The starting design was an antibody Fv that sat against the β-strands of its target, the penicillin-binding protein activator LpoB from Desulfonatronovibrio. All structures and binding effects described here were predicted, and none was measured.

Target: MKKYFAPLLFIACLFLASCGYNFAGSSPINMPEDKRHLFISQLINPTQEAWLEPYLRSNVRDEFTRRGQVNWVNQDQADALMQIEVIQFRTSDSQTGARDRTVRSTVTLNMEVKIVSASTGEVIWSSGSVSGRSSYFLQTEDRSMPGAYGPEHRKAAQDAADQAITRIADRLGDGF

Starting design: VH: EVQLVESGGGLIQPGGSLRLSCAASGLTLKGDIMSWVRQAPGKGLEWVSVLRPSGSAFYAGSVKGRFTISRDNSKNTLYLQMNSLRAEDTAVYYCARNDHDLPFDVWGQGTTVTVSS VL: DIQMTQSPSSLSASVGDRVTITCRASQSDDDSLNWYQQKPGKAPKLLIYAASTLQSGVPSRFSGSGSGTDFTLTISSLQPEDFATYYCQQDDFSLQATFGPGTKVDIK

Co-folded model of the target and the binder:
């Protein structure tokens, strides 16, 4: 009986660690009552990934809606404006082990969300710079031309974006 | 084809001001992360300031409060306003671009600022 | 703030030599380290980004390796045009770039 308590506790701790962003991602958005009508007024995407802008607009809206205390409205009805900036979007490769032909590709997305008062134009909250990361594996010979990435890359980029969005929403849940 | 050209350097007394310019061709500054990096005579590279596409600006501690980075999108030109200049600001000043996935991939040739009595 | 060191600060080498330069960062970042070459009177030139990826047009005799806090630039067979100062630089995508102090490679 007692010899199984330590393994179960250890497994529970590992589960909590592996679900850390989900654990934090359950927190409600803590918006002031007079700032609950939002509009995304700006999204800056300097990358070559045209799909990223509609993805971010959709997933930021969905995440903030899911957490509550947010109503998405037209700009003329908004109490607060959201500005989204993609700061960096990088992919790096490393080989796993010596002489291994497997490449680990890691996508890092760095972004910032600001909330601006619609009436004053002042920044009332900023997430600061937040990163998301995701990795995938492929064989060295499966890699196509430089800058030409397959569907695994886009999936990893989406996962990195979702991680960053979750972390931003968590920071807003900590309060204005 | 992508080119950055700095200008506005010169000899100035301590406490003086200078405005550096970086004219860009073959790229649009509005969409790029643009930086100033300096190099004192016989010394290494020192990052000075960065301007993001959003207009957010950041500075090294040694220049914060004295230097202001800006751009004029209609002229496709980056600026560095340098006030309250000190002898230790003597350097070659480079402007440089970060692509979204390449760090400092394009550099200008630099402009020399000498702060001396 | 990230602190960067490079070793050695200078070295003398002959054409054909294998040259190794190391860079250490005070904080870990798995893939943000970059290498630049600068010749006297010229602007720096990007050689390697993301620790090991060669920039377009850079000869294959250059290679980068490392992770965490320890990184290496290797020139497998030094050529006359490779005599220069080499800088490592760690990206801080929180907006601060940090350069190493440089390693000067001179003719022996």
């Amino acid at each position: 009986m007692k010899k199984y308590f330590a393994p179960l506790l250890f497994i529970a701790c590992l589960f909590l660690a592996s679900c850390g962003y989900n654990f934090a991602g359950s927190s409600p958005i803590n918006m002031p009552e007079d700032k609950r009508h939002l509009f995304i007024s700006q999204l800056i995407n300097p990358t070559q990934e045209a799909w990223l802008e509609p993805y971010l607009r959709s997933n930021v809206r969905d995440e903030f809606t899911r957490r509550g205390q947010v109503n998405w409205v037209n700009q003329d009805q908004a109490d607060a404006l959201m500005q989204i900036e993609v700061i960096q979007f990088r992919t790096s490769d490393s080989q796993t082990g010596a002489r291994d032909r497997t490449v680990r590709s890691t996508v890092t997305l760095n972004m910032e969300v600001k909330i601006v008062s619609a009436s004053t134009g002042e920044v009332i909250w900023s997430s600061g710079s937040v990163s998301g990361r995701s990795s995938y594996f492929l064989q060295t010979e499966d890699r196509s031309m430089p800058g030409a990435y397959g569907p695994e890359h886009r999936k990893a980029a989406q996962d990195a974006a979702d991680q960053a969005i979750t972390r931003i929403a968590d920071r807003l849940g900590d309060g204005f | 084809e992508v080119q950055l050209v700095e200008s506005g350097g010169g000899l100035i007394q301590p406490g003086g001001s200078l405005r550096l310019s970086c004219a860009a061709s073959g790229l649009t500054l509005k969409g790029d992360i643009m930086s100033w990096v300096r190099q004192a005579p016989g010394k290494g590279l020192e990052w000075v300031s960065v301007l993001r596409p959003s207009g957010s600006a950041f500075y090294a501690g040694s220049v914060k409060g004295r230097f202001t980075i800006s751009r004029d999108n209609s002229k496709n030109t980056l600026y560095l306003q340098m006030n309250s200049l000190r002898a230790e600001d003597t350097a070659v000043y480079y402007c440089a671009r970060n692509d979204h996935d390449l760090p400092f991939d394009v550099w200008g040739q630099g402009t020399t600022v000498t702060v001396s009595s | 703030d990230i602190q960067m060191t490079q070793s050695p600060s200078s070295l003398s080498a002959s054409v054909g030599d294998r040259v190794t330069i190391t860079c250490r960062a005070s904080q870990s970042d798995d893939d943000s380290l970059n290498w630049y070459q600068q010749k006297p009177g010229k602007a720096p030139k990007l050689l390697i980004y993301a620790a090991s990826t060669l920039q377009s047009g850079v000869p294959s005799r250059f290679s980068g390796s490392g992770s965490g806090t320890d990184f290496t630039l290797t020139i497998s067979s030094l050529q006359p045009e490779d005599f220069a100062t080499y800088y490592c630089q760690q990206d801080d995508f929180s907006l601060q770039a940090t350069f190493g102090p440089g390693t000067k490679v001179d003719i022996k």

HC and LC mark the binder's heavy and light chains, each numbered sequentially rather than by an antibody scheme. HC R52 formed salt bridges with target E85 and E112, while HC S54 and S56 hydrogen-bonded to target E85 and K114, respectively. HC I33 rested on target I87, and HC H100 paired backbone to backbone with target F89. LC D91 formed a salt bridge with target R90, and LC F93 lay across target Q88, T108 and N110. Each round edited the best design so far, called the parent.

Round 1 made HC S54→R, at the serine bonded to target E85, and HC D101→N, where the aspartate grazed target F89 and R90. Once these edits were made, the predicted interaction was severely undermined. No reliable pose emerged, perhaps because the serine's hydrogen bonds were lost.

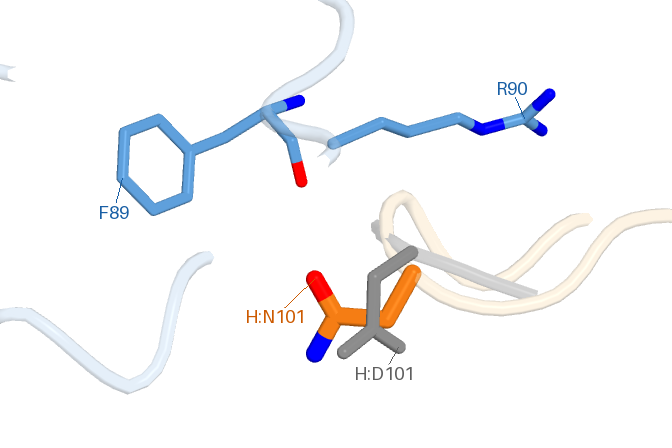
HC D101→N is overlaid on the parent's pose near target F89 and R90, with the old side chain gray, the new one orange and target residues blue. Only one of the repeated predictions is pictured each time, with dashes for its possible hydrogen bonds; the description keeps to bonds found in a majority of the models.

Round 2 made HC P53→I, where the proline only brushed target I44 and E85. The change helped predicted binding and was carried forward. The isoleucine nestled against target I44 and P46, probably burying a hydrophobic patch that the proline had hardly reached.

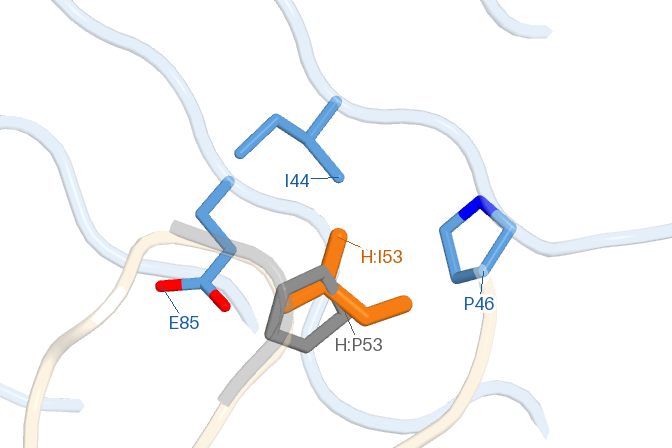
HC P53→I is shown with target I44, P46 and E85.

Round 3 combined HC S54→D and HC N98→G, replacing residues hydrogen-bonded to target E85 and R90, respectively. With these edits, the binder was expected to bind far less tightly. It could not be placed reliably. An aspartate would plausibly repel target E85, though losing the asparagine may also have mattered.

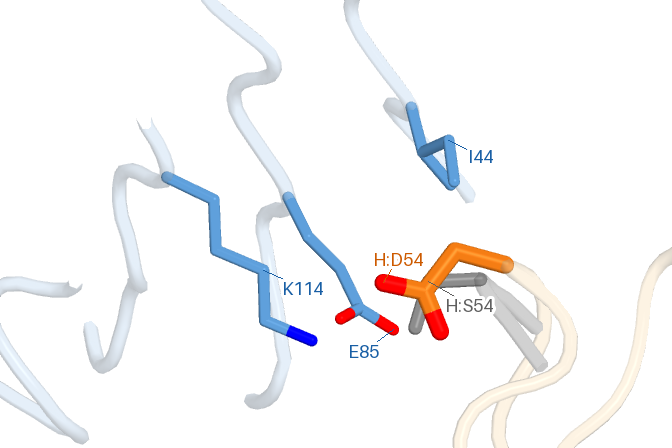
HC S54→D is overlaid on the parent's pose beside target I44, E85 and K114.

Round 4 made HC G31→R with LC S32→D, F93→R and S94→E. The phenylalanine now lay on target N110 and S131, the serines skimmed target R90 and S129, and the glycine had no steady partner. Relative to the parent, the result was a roughly equivalent binder in the prediction, so the parent stayed. The pose changed, with LC R93 bonding backbone to backbone with target S129 and leaning on target R171. Repulsion between those arginines may have offset any gain.

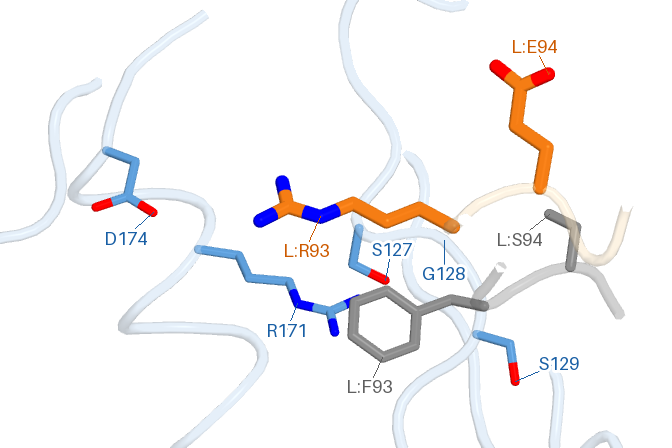
LC F93→R and S94→E appear with target S127, G128, S129, R171 and D174, with the parent laid onto the new pose.

Round 5 made LC D29→K, F93→Y, S94→N and L95→Y. The phenylalanine had covered target N110 and S131 and the leucine target I87 and Q88, while the aspartate and serine grazed target R133 and S129. Once these were in place, the modelled interaction was badly undermined. No dependable pose remained. Crowding by the tyrosines, or a lysine near target R133, could have been responsible.

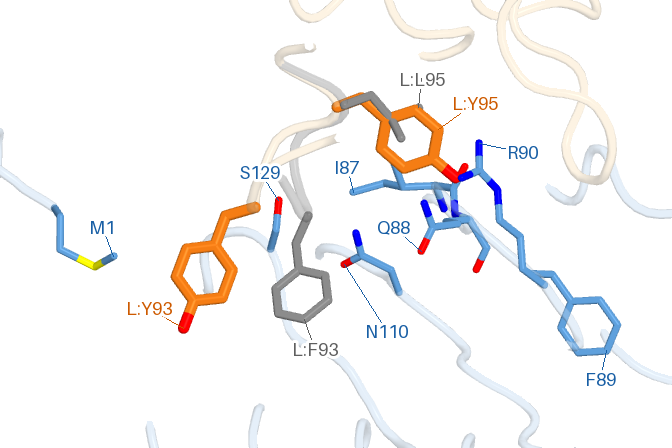
LC F93→Y and L95→Y are overlaid on the parent's pose near target I87, Q88, N110 and S129.

Round 6 paired HC D99→S with LC D30→E, replacing aspartates in faint contact with target R90 and R133, respectively. The change helped computed binding and gave the next parent. The backbone of HC S99 bonded to target R90, HC P103 settled against that arginine, and LC T53 bonded to the backbone of target D93. LC E30 had no steady partner, which hinted that the serine mattered more, but neither edit was tested alone.

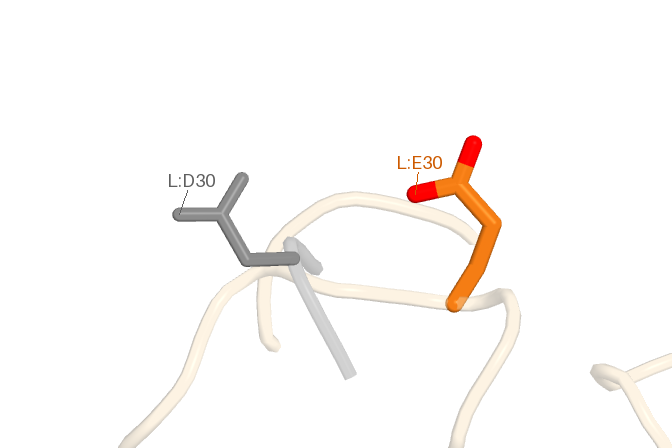
LC D30→E is shown with the parent laid onto the new pose and no target residue close enough to draw.

Round 7 made HC I33→V, S54→D and S99→A with LC A50→T. The serines had bonded to target E85 and R90, while the isoleucine and alanine brushed target I87 and S92. With this set, much weaker binding was expected. No convincing pose formed, and an acid beside target E85 was again a plausible cause.

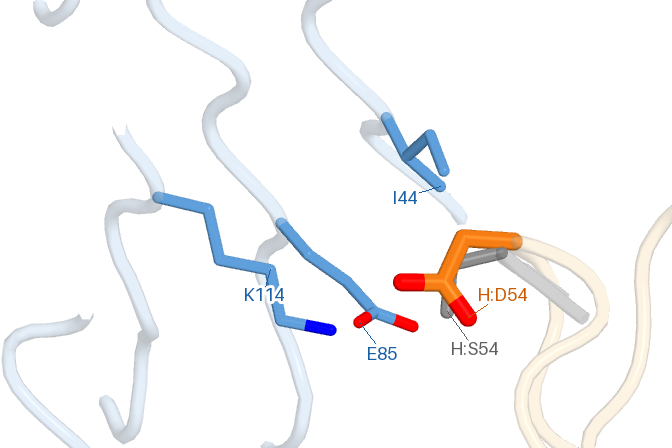
HC S54→D is set on the parent's pose with target I44, E85 and K114.

Round 8 made HC G31→V and S54→N with LC F93→Y and L95→K. In order, the old residues had grazed target P46, bonded to E85, covered N110, S129 and S131, and rested on I87. Relative to the parent, these edits gave a far poorer predicted binder. It had no trustworthy pose. Even a neutral replacement may have spoiled the serine's fit, and lysine likely suited hydrophobic target I87 poorly.

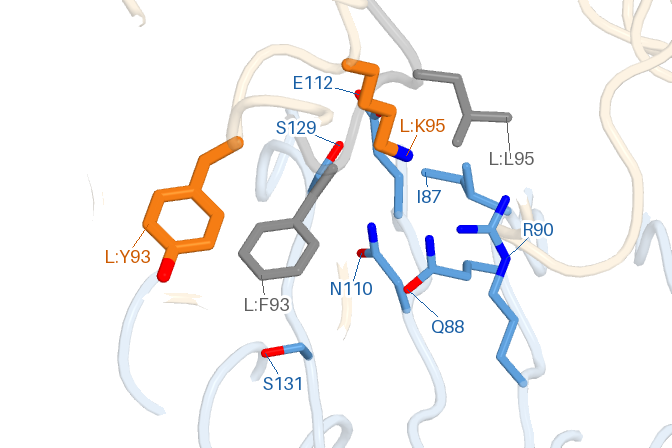
LC F93→Y and L95→K are overlaid on the parent's pose near target I87, Q88, N110, S129 and S131.

Round 9 made HC S56→T with LC D91→L, F93→P and L95→M. The serine had bonded to target K114, and the aspartate by now only skimmed target R90. The phenylalanine had covered target N110, S129 and S131, and the leucine target I87. Once the edits were made, the predicted interaction was strengthened, and all four were kept.

HC T56 preserved the bond to target K114. LC L91 grazed target Q88, LC P93 sat on target N110, and LC M95 spanned target I87 and Q88. Elsewhere, HC R52 gained a hydrogen bond to target S129, while target R90 exchanged HC P103 for LC Y49 and the backbone of LC D31. Proline may have reshaped its loop and flexible methionine improved the fit, but no single edit could be credited.

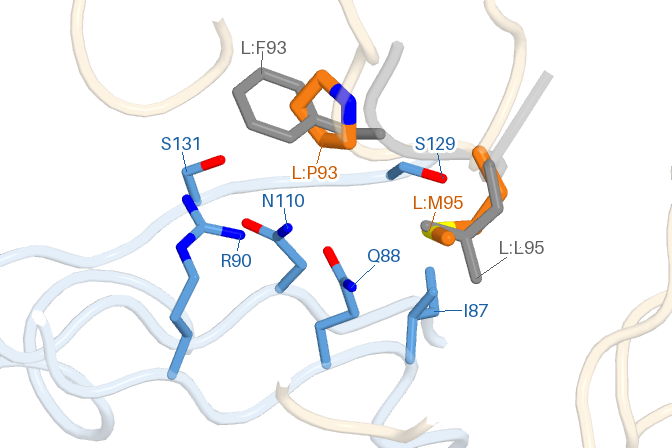
LC F93→P and L95→M are shown with target I87, Q88, R90, N110, S129 and S131.

Round 10 made HC G31→H and LC L91→R, at residues lightly touching target P46 and Q88, respectively. The change greatly hurt predicted binding. In an altered pose, the histidine just reached target Q48 and the arginine found no steady partner. A positive charge near target R90 may have been unfavorable, though the contacts did not establish this.

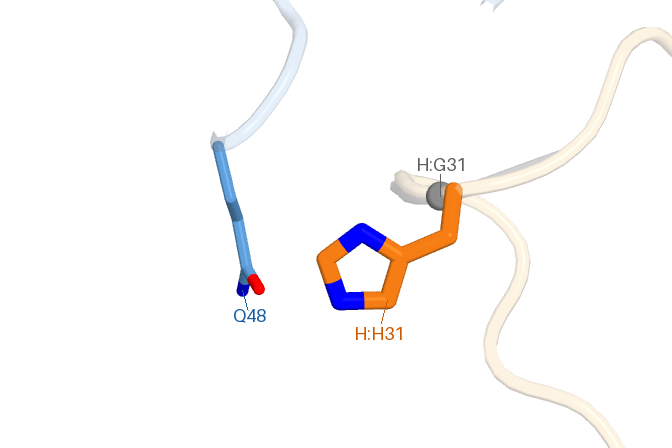
HC G31→H appears beside target Q48, with the parent laid onto the new pose.

Round 11 made HC R52→H and D101→Y. The arginine had bridged target E85 and E112 and contacted I87 and S129, whereas the aspartate grazed target F89 and R90. With these edits, the binder was expected to hold far less tightly. No reliable pose was found, plausibly because histidine, shorter and mostly uncharged, could not maintain the salt bridges.

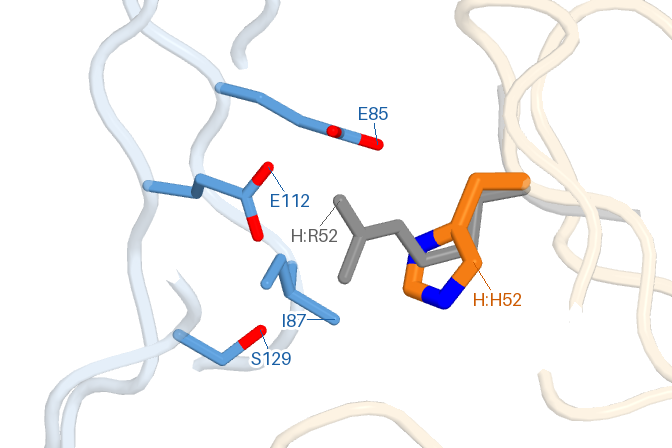
HC R52→H is overlaid on the parent's pose with target E85, I87, E112 and S129.

Round 12 made HC G31→N, I33→W and S54→F with LC S52→L. In order, the old residues had brushed target P46, rested on I87, bonded to E85 and skimmed D93 and S94. Relative to the parent, the variant was modelled as a far poorer binder. Its placement was uncertain, but the large rings may have crowded the interface, and phenylalanine offered no hydroxyl to target E85.

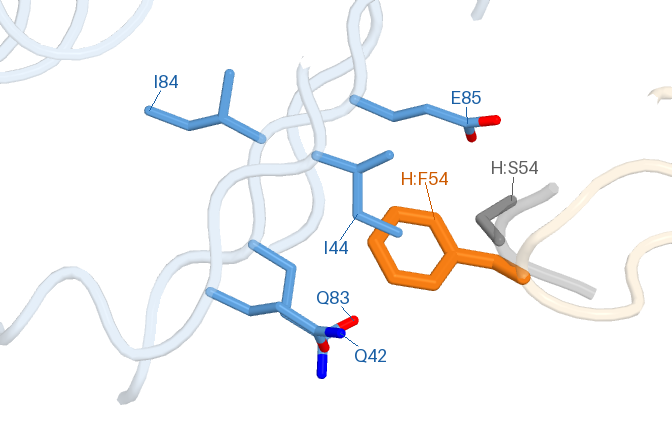
HC S54→F is shown with target Q42, I44, Q83, I84 and E85.

Round 13 made HC R52→V, S54→D and T56→I with LC D31→N. The HC residues had held target E85, E112 and K114, while LC D31 bonded to target R90 and formed a salt bridge with R133. Once they were replaced, the computed interaction was severely undermined. No credible pose survived, probably because so much of the polar network disappeared together.

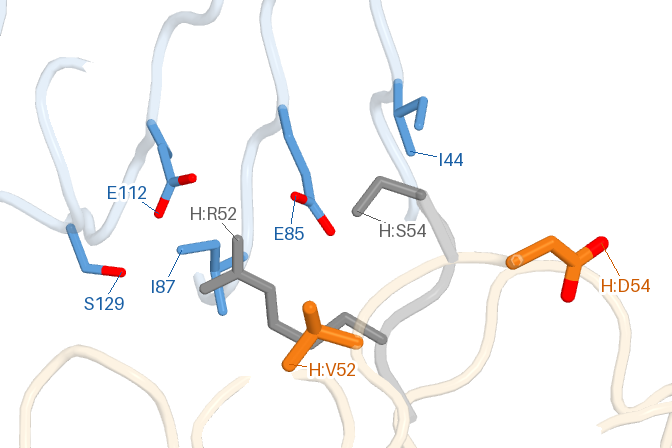
HC R52→V and S54→D are overlaid on the parent's pose near target I44, E85, I87, E112 and S129.

Round 14 made HC I53→L, at the residue lying on target I44 and P46, and LC L91→Y, at one grazing target Q88. The change hurt predicted binding. HC L53 kept the same partners, but LC Y91 had no steady one. HC I33 lost its packing against target I87, and LC D31 its bond to target R90. Either new shape might have nudged the binder out of register.

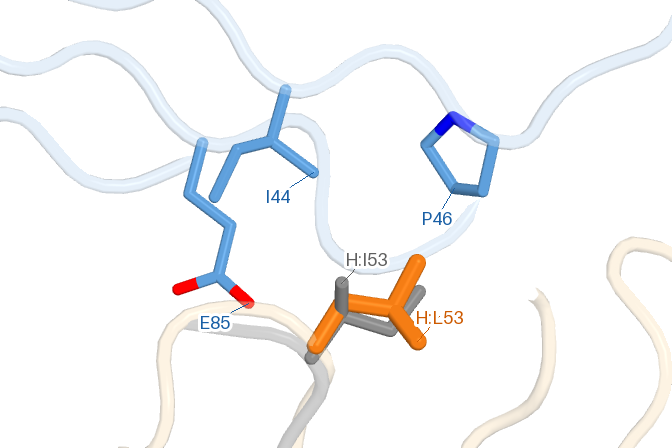
HC I53→L is shown with target I44, P46 and E85.

The best design was therefore that of round 9, predicted to bind far better than the start. It carried HC P53→I, S56→T and D99→S with LC D30→E, D91→L, F93→P and L95→M.

Final design: VH: EVQLVESGGGLIQPGGSLRLSCAASGLTLKGDIMSWVRQAPGKGLEWVSVLRISGTAFYAGSVKGRFTISRDNSKNTLYLQMNSLRAEDTAVYYCARNSHDLPFDVWGQGTTVTVSS VL: DIQMTQSPSSLSASVGDRVTITCRASQSDEDSLNWYQQKPGKAPKLLIYAASTLQSGVPSRFSGSGSGTDFTLTISSLQPEDFATYYCQQLDPSMQATFGPGTKVDIK

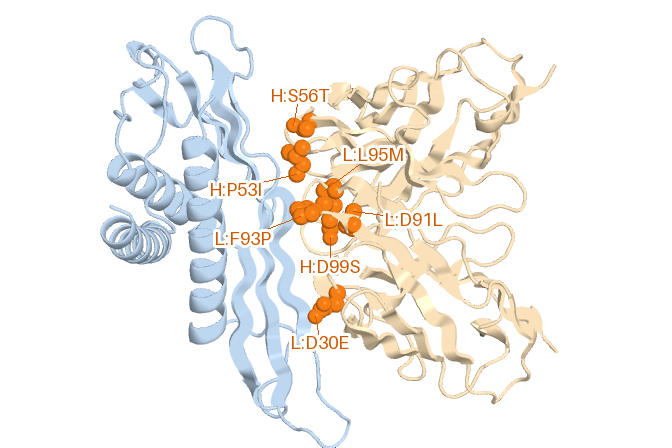
The whole final complex shows the target in pale blue and the binder in pale orange, with side chains that differ from the start as orange spheres.

The predictions favored a polar core, with arginine at HC 52 for target E85 and E112, serine at HC 54 for E85, and a small hydroxyl side chain at HC 56 for K114. Around it they favored aliphatic packing, with HC I33 and LC M95 on target I87, LC P93 on target N110, and HC I53, the only edit tested alone, on target I44 and P46. HC H100 held the backbone of target F89, LC Y49 and T53 met target R90 and D93, and acidic LC D29 and D31 paired with target R133.

The predictions disfavored every variant that replaced HC R52 or S54, put tyrosine or lysine at LC 95, or put arginine or tyrosine at LC 91. Those edits always came with others, so their individual costs remained inferences.